The binder covered a patch of strands and loops on the HIN-200 domain of gamma-interferon-inducible protein 16 from Pongo abelii, a surface with a hydrophobic middle and charged edges. Every structure and binding outcome described here was computed, and none came from an assay.

The target's sequence was: EVSIEDSAQSDLKEVMVLNATESFVYEPKEQKKMFHATVATEKEVFRVKVFNIDLKEKFTPKKIIAISNYVCRNGFLEVYPFTLVADVNADPKMEIPKGLIRSANITPKINQLCSQTKGSFVNGVFEVHKKNVRGEFTYYEIQDNTGKMEVVVHGRLTTINCEEGDKLKLTCFELAPKSGNTGELRSVIHSHIKVIKTRK

The helical, 80-residue minibinder began as: MTEEEMELEAREIRSQLEKPVKPRQMARVGRLFVKRLEEEADDPSTSPERARRLRRWARLFKGQIAFNEVLAAQEEAAQQ

The first mutant carried Phe33His in the binder's second helix, where phenylalanine had rested against the target's Leu12, Ser68 and Leu84. The modelled complex seemed slightly more tightly bound, and this became the current lead. Histidine kept Leu84 and hydrogen-bonded to target Ser68 and Asn69. A somewhat smaller side chain may have suited this partly polar spot.

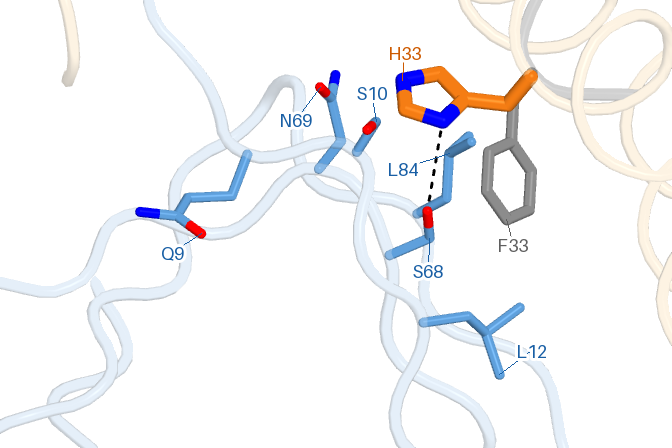
Phe33His is shown near target Ser68, Asn69 and Leu84, with the old side chain gray, the new one orange and target residues blue. Here and below, any dashes link polar atoms that lie close in one sampled model; some don't hold up in repeat predictions, and the text doesn't count them.

Arg36Glu and Gln64Glu came together. The arginine had touched target Ser10, while the glutamine, in the third helix, had grazed target Lys58, Val85 and Ala86. The predicted grip tightened slightly, and both were kept. In a shifted pose, Glu36 had no lasting partner and Glu64 formed a salt bridge with Lys58, a plausible but unisolated source of the gain.

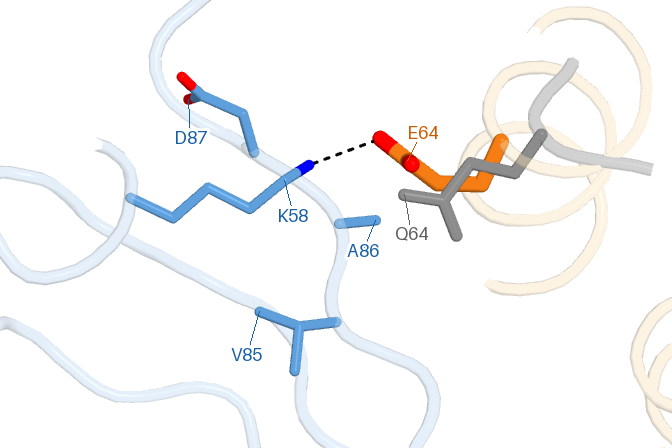
Gln64Glu is shown with target Lys58, Val85, Ala86 and Asp87.

Pro20Met and Arg50His replaced a loop proline that skimmed target Pro81 and a third-helix arginine lying against target Gln9. Computed affinity fell far below the current lead's, and the pair was dropped. No reliable pose emerged to explain why. Proline's rigidity may have supported the binding loop, but either substitution could have been responsible.

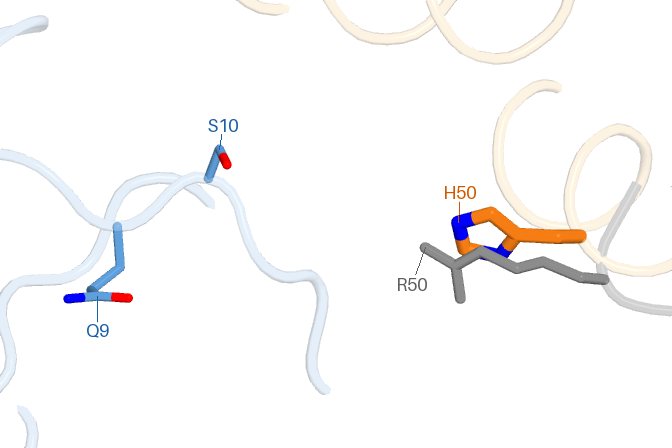
Arg50His is shown with target Gln9 and Ser10.

Lys19Val and Val29Ser changed a loop lysine that brushed target Pro81 and a second-helix valine that brushed target Asn69 and Phe82. They left the binder about equally potent in the prediction and were not kept. Both new side chains made only glancing contact too, so little was probably at stake.

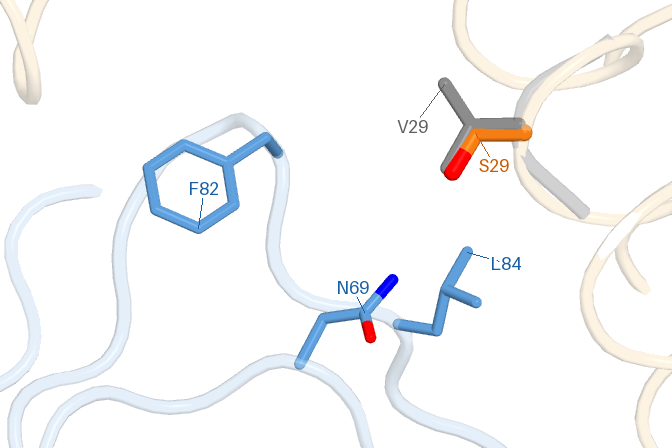
Val29Ser is shown with target Asn69, Phe82 and Leu84.

Trp57Tyr altered a third-helix residue that leaned on target Leu12 and hydrogen-bonded to target Glu14. Affinity was expected to hold steady, and tryptophan stayed. Tyrosine preserved both interactions and reached target Ala66, suggesting that another aromatic hydrogen-bond donor could do the same job.

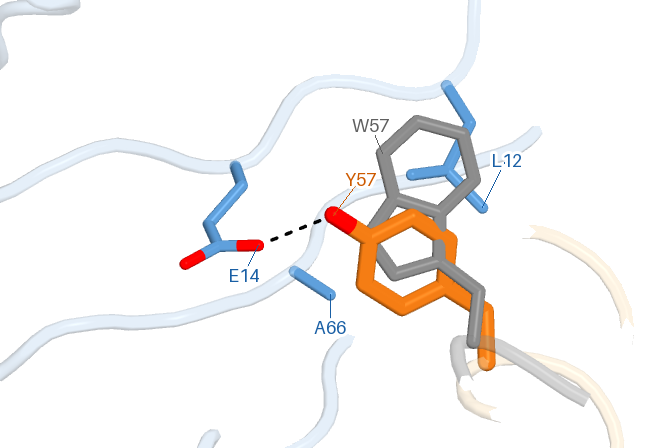
Trp57Tyr is shown with target Leu12, Glu14 and Ala66.

Arg14Gln, in the first helix, replaced an arginine that scarcely reached target His190. The modelled complex seemed more tightly bound, making this mutant the current lead. Glutamine hydrogen-bonded to target Arg73 and Tyr80, perhaps because a neutral amide could approach Arg73 where a positive charge would be repelled.

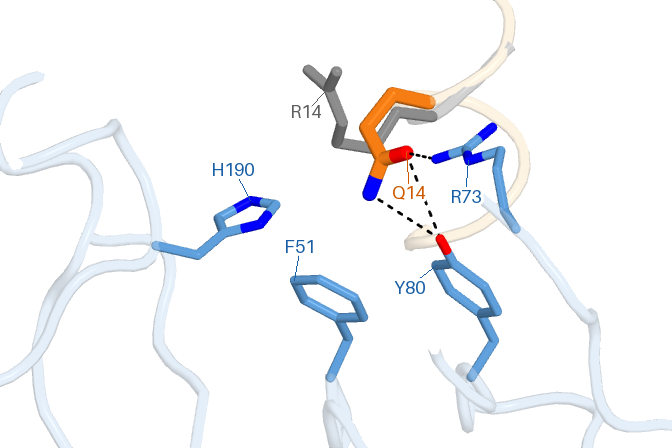
Arg14Gln is shown with target Arg73, Tyr80 and His190.

Arg50Glu reversed the charge of a residue that now had no stable target contact. The predicted grip stayed as it was, and so did the current lead. Glutamate found no partner either, so charge here seemed to matter little.

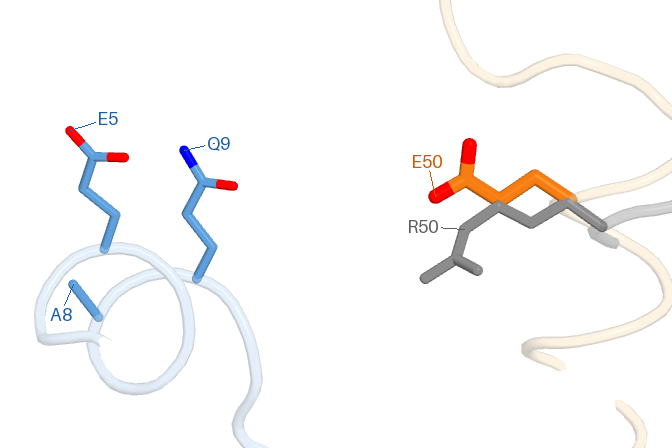
Arg50Glu is shown with target Glu5, Ala8 and Gln9.

Gln14Arg and Leu60Ala replaced the glutamine bonded to target Arg73 and Tyr80 and a third-helix leucine resting on target Val88. Computed affinity improved over the current lead, and both were carried forward. Arg14 gave up those hydrogen bonds, Ala60 only skimmed target Ala86 through Val88, and binder Val29 settled against target Ile4 and Leu84. Because this mutant differed from the earlier Arg14 lead only by Leu60Ala, alanine earned the credit, perhaps by letting the helices reseat.

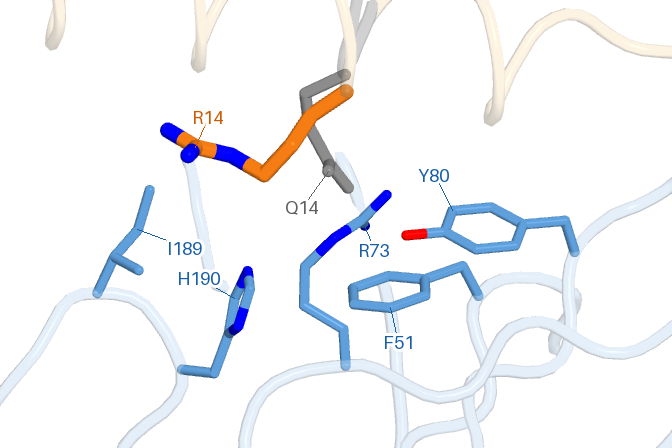
Gln14Arg is shown with target Arg73, Tyr80, Ile189 and His190.

Trp57Val exchanged the ring that lay against target Leu12 and hydrogen-bonded to target Glu14. It rendered the binder less potent in the prediction and was set aside. Valine touched target Leu12 and Ala66 but lost Glu14, probably lacking the reach and donor group that tryptophan and tyrosine shared.

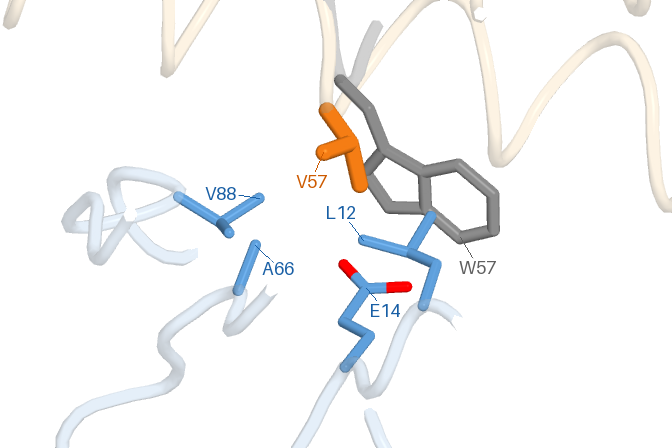
Trp57Val is shown with target Leu12, Glu14, Ala66 and Val88.

The next mutant combined Val29Leu and Ala60Tyr. The valine had contacted target Ile4 and Leu84, and the alanine had lightly met target Ala86 through Val88. The modelled complex seemed just as tightly bound, and neither was retained. The pose moved, with Leu29 on target Phe82 and Tyr60 on Val88. Bulk at position 60 was thus tolerated in this pairing, so smallness alone seemed an incomplete explanation for alanine's benefit.

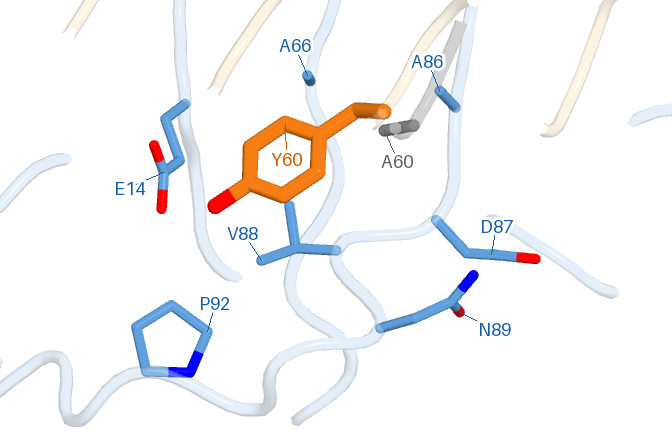
Ala60Tyr is shown with target Ala86, Asp87 and Val88.

Gln25Val altered a second-helix residue with no persistent target partner. The predicted grip was unchanged, and glutamine remained. Valine also stayed clear of the target, which likely explained the indifference.

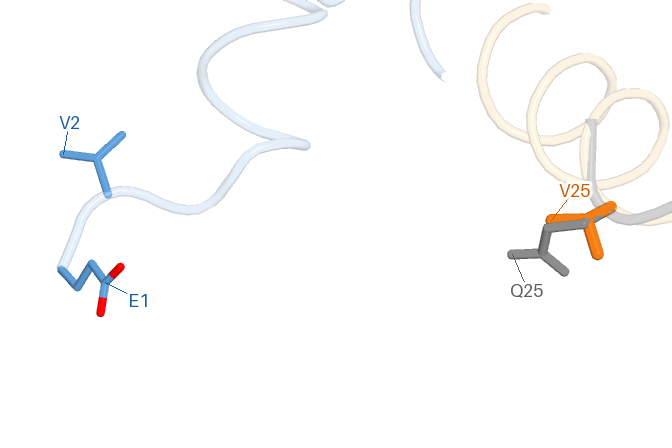
Gln25Val is shown with target Glu1 and Val2.

Val21Arg and His33Asn replaced a loop valine nestled against target Pro81 and Phe82 and the histidine engaging target Ser68 and Leu84. Computed affinity diminished, so the current lead stood. Arg21 kept the valine's partners and added a salt bridge to target Glu5, while Asn33 kept only Leu84. Losing Ser68 or placing charge beside hydrophobic residues could have outweighed the new bridge.

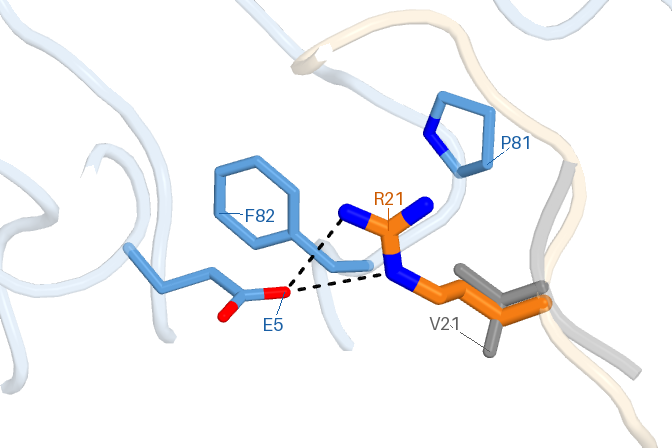
Val21Arg is shown with target Glu5, Pro81 and Phe82.

Met26Gln changed a second-helix methionine lying on target Phe82. Affinity was expected to stay level, and the substitution was not adopted. Glutamine hydrogen-bonded to the backbone of target Pro81, apparently an even trade for the hydrophobic contact.

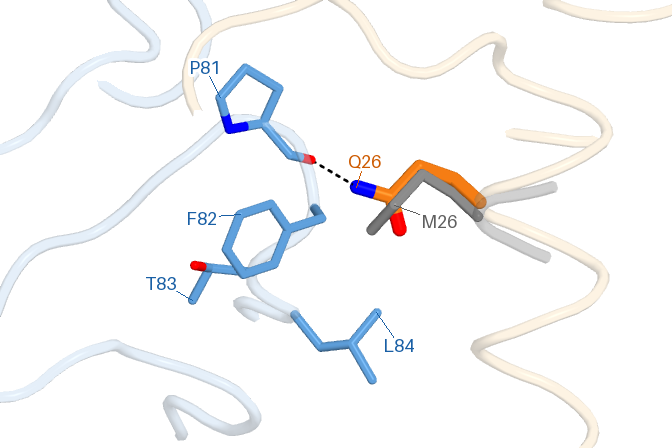
Met26Gln is shown with target Pro81, Phe82 and Leu84.

Val29Leu returned alongside Phe67Lys. The valine had touched target Ile4 and Leu84, while the third-helix phenylalanine had no regular partner. The modelled complex seemed more tightly bound, and this became the current lead. Binder Leu29, Ile13 and Arg14 gathered on target Phe82, while Lys67 sat near the like-charged target Lys58. Enclosing Phe82 may have helped, but Val29Leu had been neutral in its other pairing, so neither substitution could be credited alone.

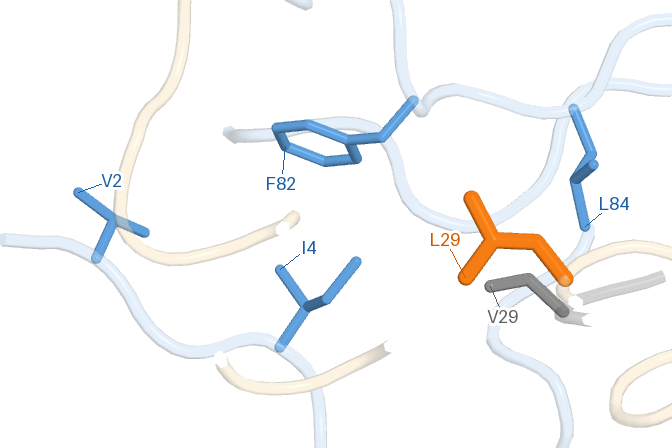
Val29Leu is shown with target Ile4, Phe82 and Leu84.

Gly30Thr added a side chain where the second helix passed lightly over target Leu84. The predicted grip was much the same, and glycine stayed. Threonine also just grazed Leu84, seemingly adding little useful surface.

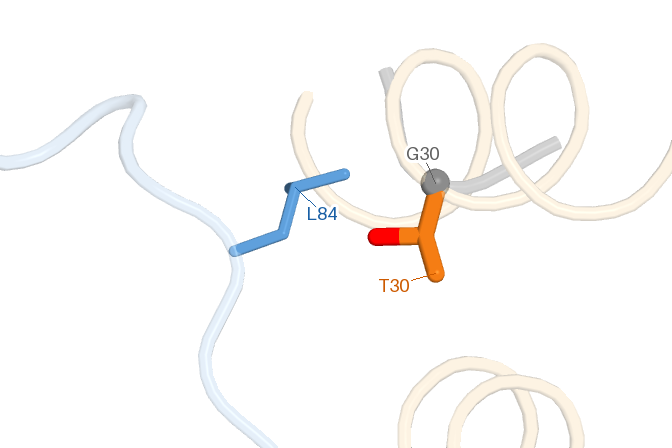
Gly30Thr is shown with target Leu84.

Arg14Phe and Leu29Tyr changed two residues that lay against target Phe82. Computed affinity dropped below the current lead's, and both were discarded. Phe14 met target Tyr26, Phe51, Tyr80 and His190, and Tyr29 hydrogen-bonded to target Asn69. However, both left Phe82, as did binder Ile13, and binder Glu18 lost its salt bridge to target Lys32. Those losses may have cost more than the new contacts returned.

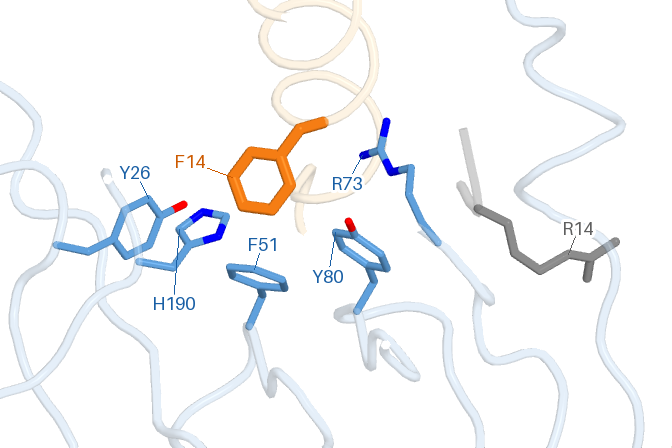
Arg14Phe is shown with target Tyr26, Phe51, Tyr80 and His190, with the old binder laid onto the new pose.

His33Leu replaced the histidine that hydrogen-bonded to target Ser68 and touched target Leu84. Affinity was expected to hold, and histidine was retained. Leucine fitted against both residues without the hydrogen bond, suggesting that fit mattered more here than polarity.

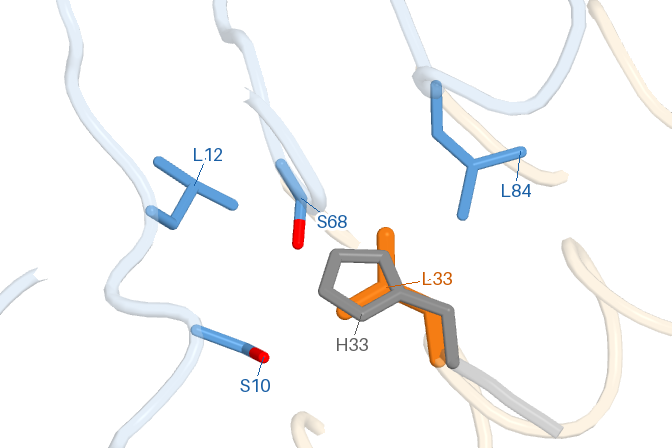
His33Leu is shown with target Ser68 and Leu84.

The best design overall carried Val29Leu, Phe33His, Arg36Glu, Leu60Ala, Gln64Glu and Phe67Lys. It had a confidently modelled interface and was predicted to bind far better than the start.

Its sequence was: MTEEEMELEAREIRSQLEKPVKPRQMARLGRLHVKELEEEADDPSTSPERARRLRRWARAFKGEIAKNEVLAAQEEAAQQ

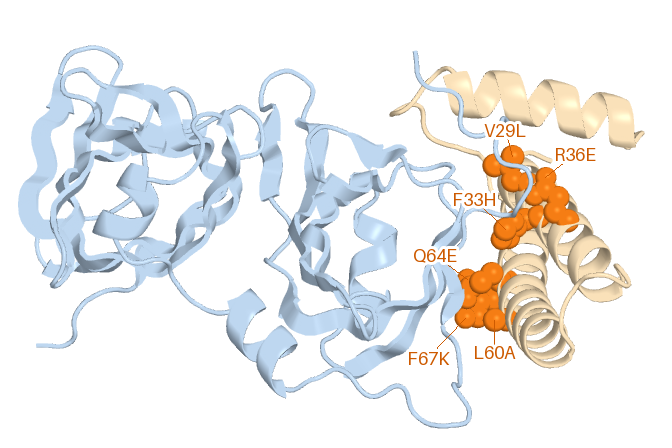
The whole final complex is shown with the target pale blue, the binder pale orange and side chains differing from the start as orange spheres.

The predictions favored a binder that covered the target's hydrophobic middle. Binder Ile13, Leu17, Val21, Met26 and Leu29 supplied nonpolar side chains around target Phe82, while binder Phe61 spanned target Leu12, Ala66 and Leu84 through Ala86, though several of these positions were never varied. Position 57 did best with an aromatic donor able to reach target Glu14, position 33 with histidine or leucine, and position 60 with alanine rather than leucine. At the edges, binder Glu18 and Glu64 paired with target Lys32 and Lys58.

The predictions argued against valine at 57 and, with the blame unresolved within each pair, against Val21Arg with His33Asn, Arg14Phe with Leu29Tyr, and above all Pro20Met with Arg50His.